The binder covers a patch of the bacterial pilus assembly protein PilZ made mostly of strands and a short acidic loop. Arginines lie toward one side and carboxylates toward the other, with exposed hydrophobic side chains among them. The binder is an antibody Fv, numbered sequentially along each chain rather than by an antibody scheme. All structures here are computed models, and the binding outcomes are predictions drawn from them, not measurements.

Target sequence: MAEKRNINRYRKRLQLRFGENGPAHMAFTEDISESGLFIRTSRVYPPNTNLEIELLSIEDDELVNMKGVVMWAKAVPSALLRTAKKSGMGVKITNITSGEECYNKLLD

Starting binder: VH: QVQLVESGGGVVQPGRSLRLSCAASGFTFSEYDMHWVRQTPDRGLEWVAIIFRKESVIFYADSVKGRFTISRDNYKNTLYLQMNSLRAEDTAVYFCARSEIYDAEYNVIDYWGQGTLVTVSS VL: DIQMTQSPSTLSASVGDRVTITCRASQSILDYLAWYQQKPGKAPKLLIYKADELHTGVPSRFSGSGSGTEFTLTISGLQPDDFVTYYCLQEVIIFTFGQGTKVEIK

Modelled complex:
């Protein structure tokens, strides 16, 4: 029986665009991992939504294009924004269509 | 000593094309992202396009997408803007601009050229 | 896209005054904001980046503050050369400018 491997999460603030029918909406990541992103946004999609994602590495001056699926979504009403709770989505990466080497460098 | 010099502006009729050039000197051109920014006579500044130093990454403002093409020649230290299907609302002074990455995170426009005037009128 | 709303459009003041210019973003841009000064017939000049960091050679009478959706440029002790136009720029790609603020002598 193969043991479940822990996935390291790296706290990175990266610019991105995302959307169901193209990467139209701007947001930032909270963290990234080998298999997923936490996207900080009030514009959340329900679980099982397929997303197109353009992730920007300012330091490397490169763009990472990927597809993902929403695993969970959390919307915090604007009246609660002063709390520790934050709106966002956990997204599983299903395919990196370009920029995989750039993404791998960001996982440190 | 950063110097950016735009050229190629002029008066053109609607529907026509114009190509702007920006000659760069005083820095290693190939290491910087480059922008076009325009300023209309009765309005303020409007960002137009960026081309990354890795030439394959390009973004446009929605107002010009599909009509304008930004490009660069790192051998000639020159930035270009090909403007097709020009409209009256494209009348503006067009600035070439350079941006630098500050603190590994901020892409900041830090130097501008003097601008070149494009007038689109019948 | 992120909209930047700059106010006021025109501001009247005297030499020595303290003035404040405001920019509001349509969504959070964290601290990805720059301020520019533009003299008539000249290209814009960078004043502040990262919302509050003075660019090299900019006088200390200029200061920036804010994060998220609301930002201010403050000029403490206006000088004759400061009666010009100011713009904010959000630094998240795709870039957008505020409409500008012209500071005029009273």
């Amino acid at each position: 029986m193969a043991e479940k491997r822990n996935i390291n999460r790296y706290r990175k603030r990266l610019q991105l665009r995302f959307g169901e029918n193209g990467p139209a909406h701007m947001a930032f990541t909270e963290d990234i991992s080998e298999s997923g992103l936490f996207i900080r946004t009030s514009r959340v999609y329900p679980p099982n939504t397929n997303l197109e994602i353009e992730l920007l590495s300012i330091e490397d001056d490169e763009l990472v294009n990927m597809k993902g699926v929403v695993m969970w979504a959390k919307a915090v009403p604007s009246a609660l924004l002063r709390t520790a709770k934050k709106s966002g989505m956990g997204v599983k990466i299903t395919n990196i269509t370009s920029g995989e080497e750039c993404y791998n460098k960001l996982l440190d | 000593q950063v110097q950016l010099v735009e050229s190629g502006g002029g008066v053109v009729q609607p529907g026509r094309s114009l190509r702007l050039s920006c000659a760069a000197s005083g820095f290693t051109f190939s290491e910087y992202d480059m922008h076009w920014v325009r300023q209309t006579p009765d309005r303020g500044l409007e960002w137009v396009a960026i081309i990354f130093r890795k030439e394959s990454v390009i973004f446009y403002a929605d107002s010009v997408k599909g009509r304008f093409t930004i490009s660069r020649d790192n051998y000639k230290n020159t930035l270009y803007l090909q403007m097709n299907s020009l409209r009256a609302e494209d009348t503006a002074v067009y600035f070439c601009a350079r941006s630098e990455i500050y603190d590994a995170e901020y892409n900041v426009i830090d130097y501008w050229g003097q601008g070149t005037l494009v007038t689109v009128s019948s | 896209d992120i909209q930047m709303t700059q106010s006021p459009s025109t501001l009247s003041a005297s030499v020595g005054d303290r003035v404040t210019i405001t920019c509001r973003a349509s969504q959070s841009i964290l601290d990805y904001l720059a301020w520019y000064q533009q003299k008539p017939g000249k290209a814009p000049k960078l004043l502040i980046y990262k919302a509050d960091e003075l660019h090299t050679g900019v006088p200390s009478r200029f200061s920036g503050s804010g994060s998220g959706t609301e930002f201010t440029l403050t000029i403490s002790g206006l000088q004759p050369d400061d009666f010009v136009t100011y713009y904010c720029l959000q630094e998240v790609i795709i870039f957008t400018f505020g409409q500008g603020t012209k500071v005029e002598i009273k």

At the start, heavy F52, R53 and K54 gather around target D61, while light L30, Y32 and V92 meet target F28. Each mutant is built on the current lead, the best design so far, and compared with it.

Q: How does heavy I101->L + heavy A104->E affect affinity for the target?

A: Predicted affinity decreases, and the starting design remains the lead. In CDR-H3, heavy L101 still touches target I58, but heavy E104 loses the alanine's contact with target E59. Heavy K54 also stops resting against target E62. A new carboxylate may be unwelcome beside the acidic loop, though the leucine could share the blame.

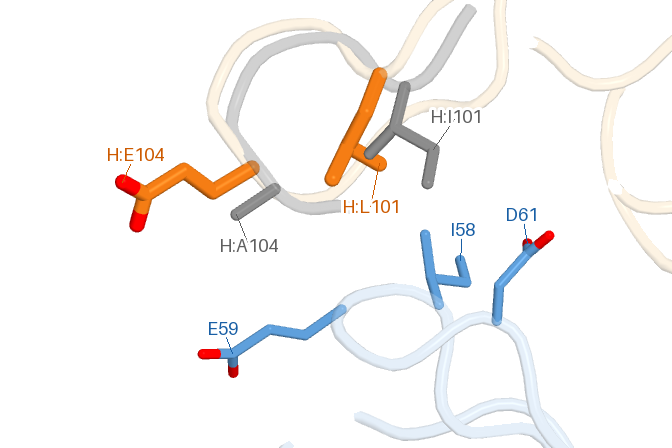
Heavy I101->L + heavy A104->E, with old side chains in gray, new ones in orange, and target I58, E59 and D61 in blue. Dashes in these pictures mark polar contacts in a single prediction; only those that persist from model to model count as bonds in the text.

Q: Is the heavy S56->T + light F95->Q mutant worse at binding than the current lead?

A: No, it is predicted to be better, and both mutations carry forward. Neither position, in CDR-H2 and CDR-L3 respectively, holds a lasting contact with the target before or after, so the contacts do not explain the gain.

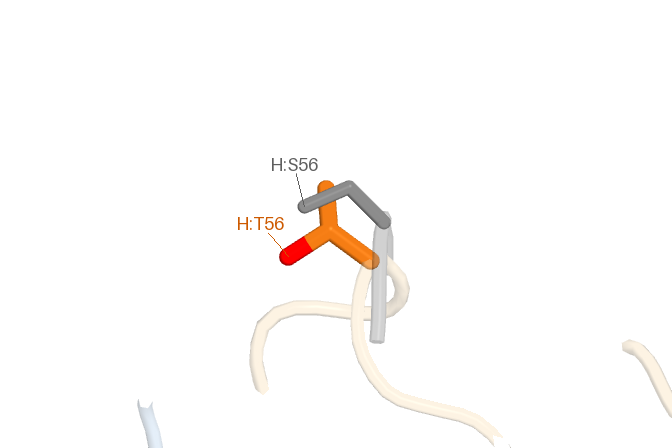
Heavy S56->T, with no target residue near enough to be drawn.

Q: What does light Y32->I + light E91->L do to binding?

A: It strengthens predicted binding, and this mutant becomes the lead. In CDR-L1, light I32 keeps the tyrosine's contact with target F28 but gives up target R13. Light position 91 only grazes target Q15 either way. Elsewhere, heavy K54 trades its salt bridge to target E62 for contacts with target D61, and heavy Y106 loses a hydrogen bond to target R13. A compact hydrophobe may suit the target's phenylalanine, or removing a poorly paired charge may help.

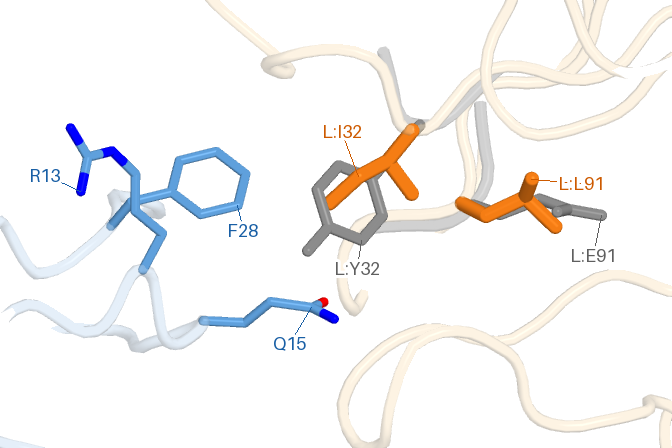
Light Y32->I + light E91->L beside target R13, Q15 and F28.

Q: What effect does heavy F59->Y + heavy E105->L have on affinity?

A: Computed affinity falls, so the lead stands. Heavy Y59 exchanges contact with target R17 for a hydrogen bond to target E54. In the lead, heavy E105 hydrogen-bonds to target S57 and the backbone of target I58 and E59. A leucine side chain cannot do this, and it lies against target R13, L14 and F28. Losing that polar anchor is a plausible cost.

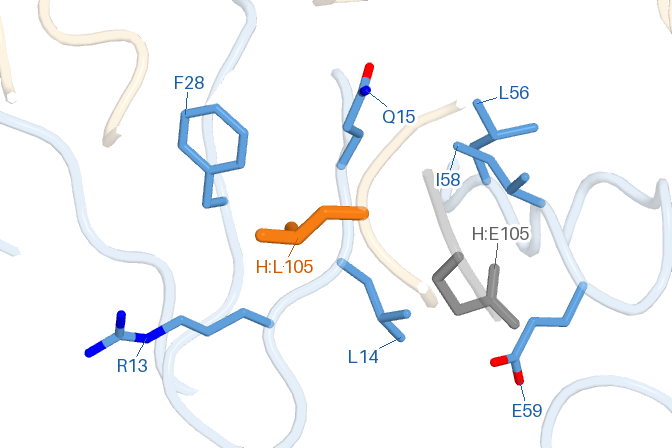
Heavy E105->L among target R13, L14, F28, I58 and E59.

Q: Does light L91->W + light I93->Y bind less well than the current lead?

A: Yes, it is predicted to be worse, and it is set aside. In CDR-L3, light W91 still only brushes target Q15. Light Y93 keeps the isoleucine's contacts, reaches target L56 and hydrogen-bonds to target E54. However, heavy F59 leaves target R17, and heavy E105 and Y106 lose hydrogen bonds to target Q15 and R13 respectively. The added bulk may win local contacts at the heavy chain's expense.

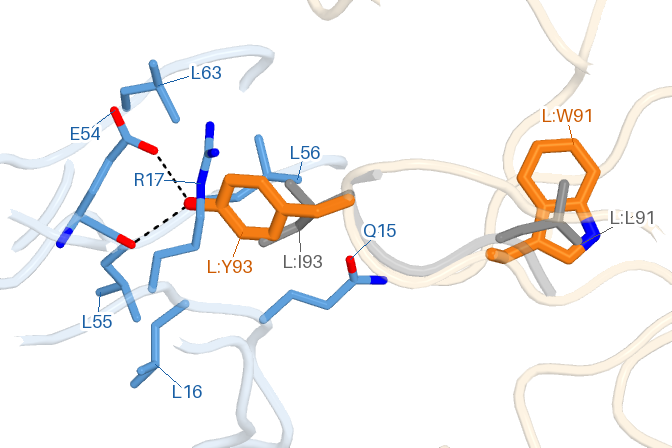
Light L91->W + light I93->Y near target Q15, R17, E54 and L56.

Q: What happens to binding with heavy D33->G + light E53->D?

A: Nothing notable: modeled binding holds steady, and the lead is unchanged. Glycine removes a CDR-H1 negative charge close to target D61, while light position 53 has no stable target contact in either form. Any relief of repulsion may be offset by glycine's flexibility, or by heavy E105 letting go of target L14 and S57.

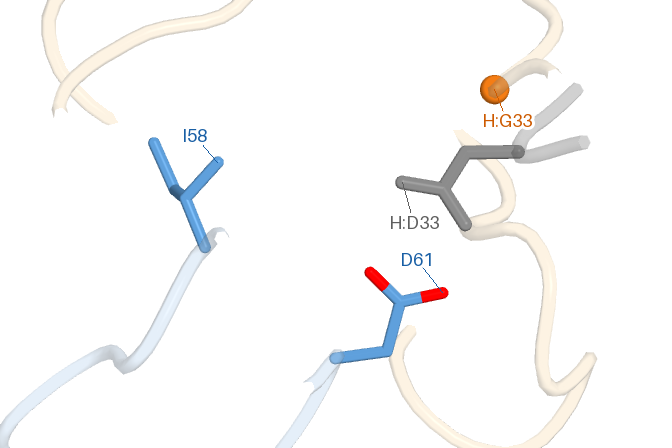
Heavy D33->G near target I58 and D61.

Q: How does affinity respond to heavy F52->I + heavy K54->L?

A: Predicted affinity drops sharply, and neither mutation is kept. In the lead's CDR-H2, heavy F52 lies against target L56, I58 and D61, and heavy K54 hydrogen-bonds to target D60 and D61. The mutant cannot be placed reliably on the target, so its contacts are unknown. Removing both an aromatic ring and a positive charge beside the acidic loop may undermine this anchor.

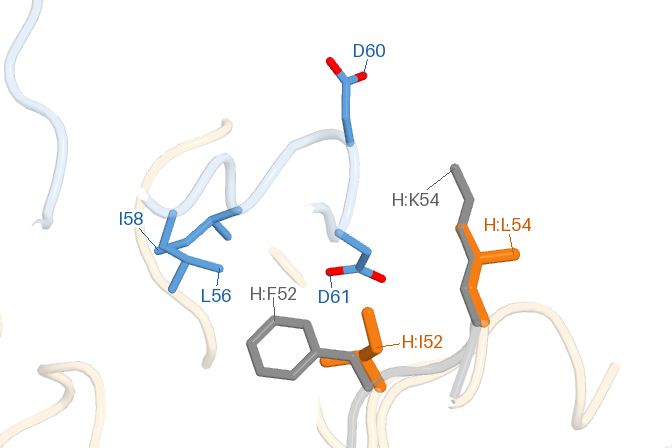
Heavy F52->I + heavy K54->L with target L56, I58, D60 and D61.

Q: Is heavy F52->N + light Q27->V a weaker binder than the current lead?

A: Yes, it is predicted to be far weaker, and the lead stays. Heavy N52 hydrogen-bonds to target D61 but abandons target L56 and I58, while heavy R53 and K54 lose their backbone hydrogen bonds to that aspartate. Light V27 cannot make the glutamine's hydrogen bond to the backbone of target M26. Both the lost hydrophobic cover and the lost bonds could contribute.

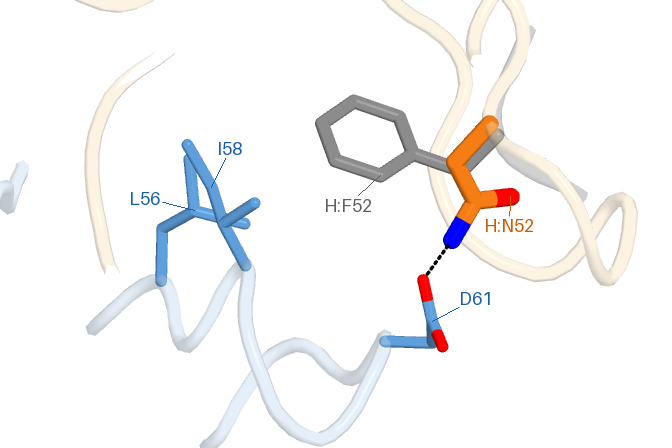
Heavy F52->N beside target L56, I58 and D61.

Q: What does heavy D33->A + heavy E55->G do to binding?

A: It strengthens computed binding, and both mutations join the lead. Heavy A33 removes the carboxylate near target D61, and neither new residue makes a persistent target contact. Shedding negative charge probably eases the approach to the acidic loop. Since the earlier mutant with heavy G33 held level, the choice of alanine or the change at heavy 55 may also matter.

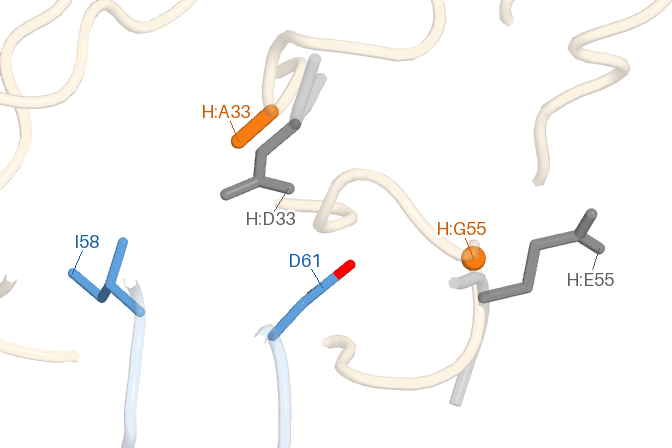
Heavy D33->A + heavy E55->G with target I58 and D61.

Q: What is the effect of heavy I58->K + heavy A104->G on affinity?

A: Affinity is expected to decrease, so the lead is retained. Heavy position 58 has no settled target contact with either side chain. Heavy A104 shares a backbone-to-backbone hydrogen bond with target E59, whereas glycine only skims target I58 and E59. A more flexible CDR-H3 may hold that bond less readily.

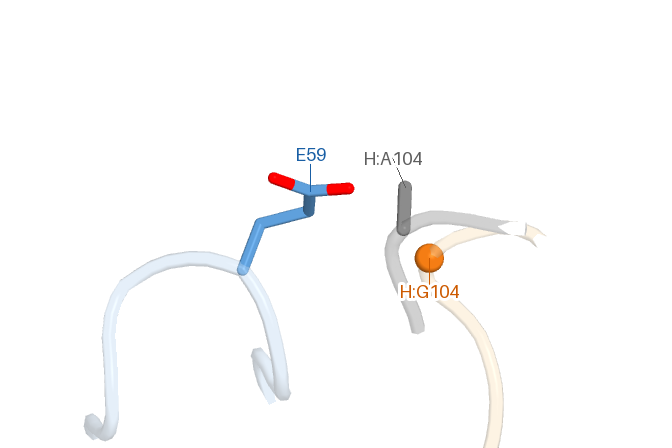
Heavy A104->G next to target E59.

Q: Is light L30->I + light I94->V worse at binding than the current lead?

A: Yes, it is worse in the prediction, and it is dropped. Light I30 still meets target R13 and F28, and light V94 still meets target M26. Heavy Y106, however, loses its hydrogen bond to the backbone of target R13. Small changes of shape may travel across the interface, though the local contacts offer little explanation.

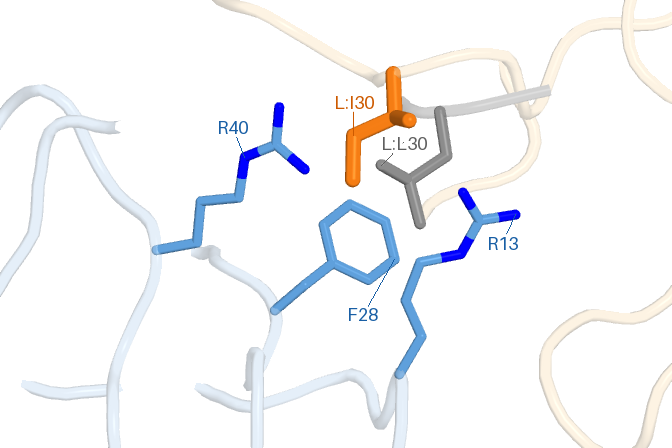
Light L30->I near target R13, F28 and R40.

Q: How does heavy F59->R + heavy Y106->V change binding?

A: It greatly weakens predicted binding, and the lead stands. Heavy R59 forms a salt bridge with target E54 but brings positive charge close to target R17, where the phenylalanine rested. Heavy V106 loses the tyrosine's hydrogen bond to the backbone of target R13 and hardly reaches target I58. Repulsion and the missing bond may together outweigh the new salt bridge.

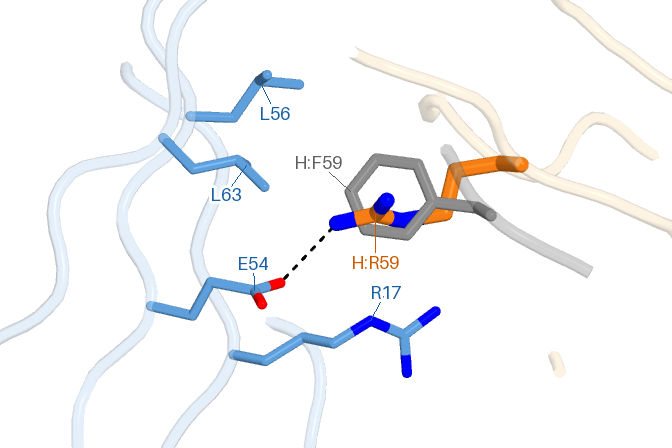
Heavy F59->R among target R17, E54, L56 and L63.

Q: How does heavy F59->W + heavy I101->L affect affinity?

A: Modeled affinity decreases, and neither mutation carries forward. Heavy W59 sits against target L56 instead of R17, and heavy L101 keeps only a glancing contact with target I58. Both positions stay hydrophobic, which suggests that shape matters at one or both.

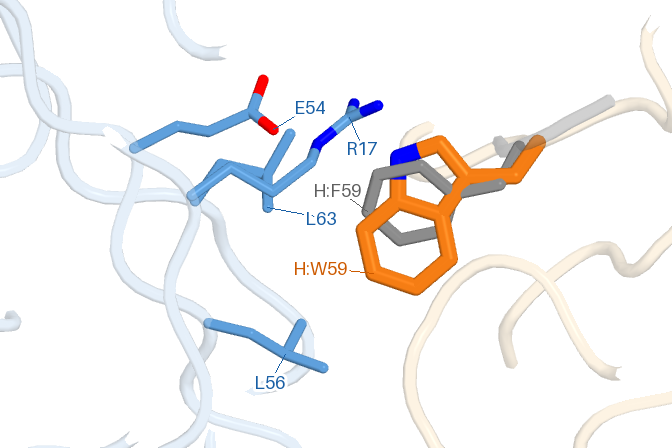
Heavy F59->W with target R17, E54, L56 and L63.

Q: Does heavy A104->F + light I94->S bind more poorly than the current lead?

A: Yes, predicted binding is poorer, so the lead remains. Heavy F104 presses against target E59 but lacks the alanine's backbone hydrogen bond. Light S94 makes only faint contact with target R17 and M26. Serine is probably a poor substitute for isoleucine against the nonpolar methionine, although its effect is not isolated.

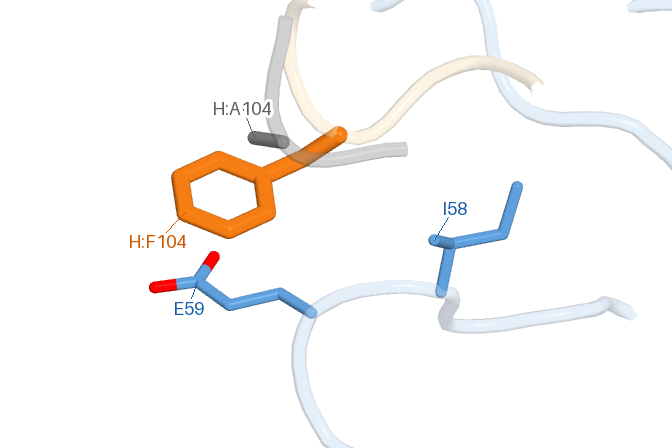
Heavy A104->F beside target I58 and E59.

Q: What does heavy F52->L + heavy A104->V do to binding?

A: Predicted binding stays about the same, and the lead is kept. Heavy L52 retains target I58 and touches target D61 in place of L56. Heavy V104 leans on target E59 without the backbone hydrogen bond. In this pairing, neither the aromatic ring nor that bond appears essential.

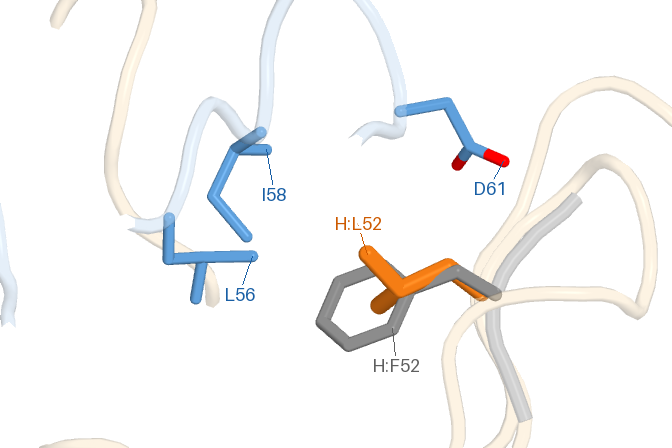
Heavy F52->L near target L56, I58 and D61.

Q: What effect does heavy F59->V + heavy N107->Y have on affinity?

A: Computed affinity declines, and the mutant is not adopted. Heavy V59 loses the contact with target R17, presumably because it is too short. Heavy Y107 touches target I58 just as the asparagine does, gaining no new partner in return.

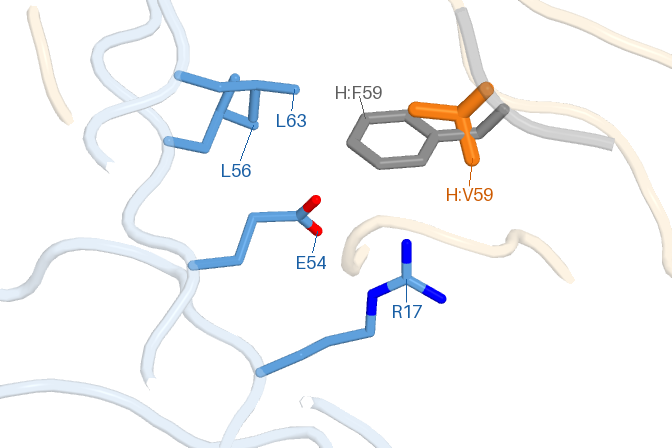
Heavy F59->V with target R17, E54, L56 and L63.

The best design overall carries heavy D33->A + heavy E55->G + heavy S56->T + light Y32->I + light E91->L + light F95->Q. It is predicted to bind far better than the start, and its interface is modeled with confidence.

Final binder: VH: QVQLVESGGGVVQPGRSLRLSCAASGFTFSEYAMHWVRQTPDRGLEWVAIIFRKGTVIFYADSVKGRFTISRDNYKNTLYLQMNSLRAEDTAVYFCARSEIYDAEYNVIDYWGQGTLVTVSS VL: DIQMTQSPSTLSASVGDRVTITCRASQSILDILAWYQQKPGKAPKLLIYKADELHTGVPSRFSGSGSGTEFTLTISGLQPDDFVTYYCLQLVIIQTFGQGTKVEIK

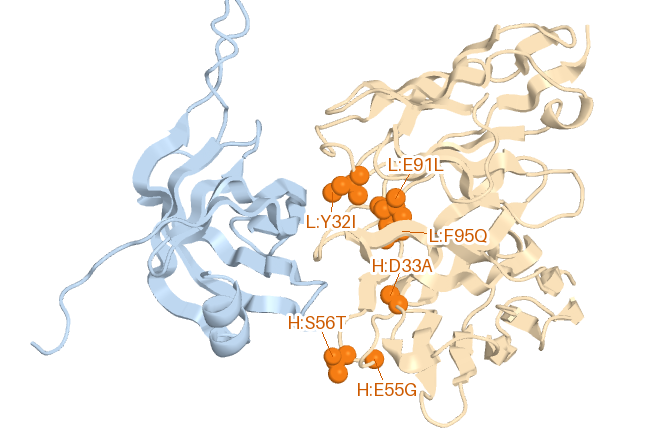
The whole final complex, with the target in pale blue, the binder in pale orange and side chains that differ from the start as orange spheres.

Against this target, the predictions favor positive charge and hydrogen bonding at the acidic loop. Heavy R53 and K54 engage target D61 and the neighboring backbone, beside a hydrophobic phenylalanine, or perhaps leucine, at heavy 52 and isoleucine at heavy 101, both against target I58. Removing acidic residues that have no partner often accompanies gains. Heavy E105, by contrast, appears worth keeping for its hydrogen bonds, as does heavy Y106 for its bond to the backbone of target R13.

On the light chain, the predictions favor aliphatic side chains: L30, I32, V92, I93 and I94 cover the area around target M26 and F28, with light Q27 bonding to the target backbone. Heavy 59 fares best as phenylalanine against target R17, since every mutant replacing it loses ground. The models argue against a polar residue at heavy 52, a positive charge at heavy 59, bulky aromatics at light 91 and 93 together, and glycine, glutamate or phenylalanine at heavy 104. Because the mutations come in pairs, each of these single-position preferences remains an inference.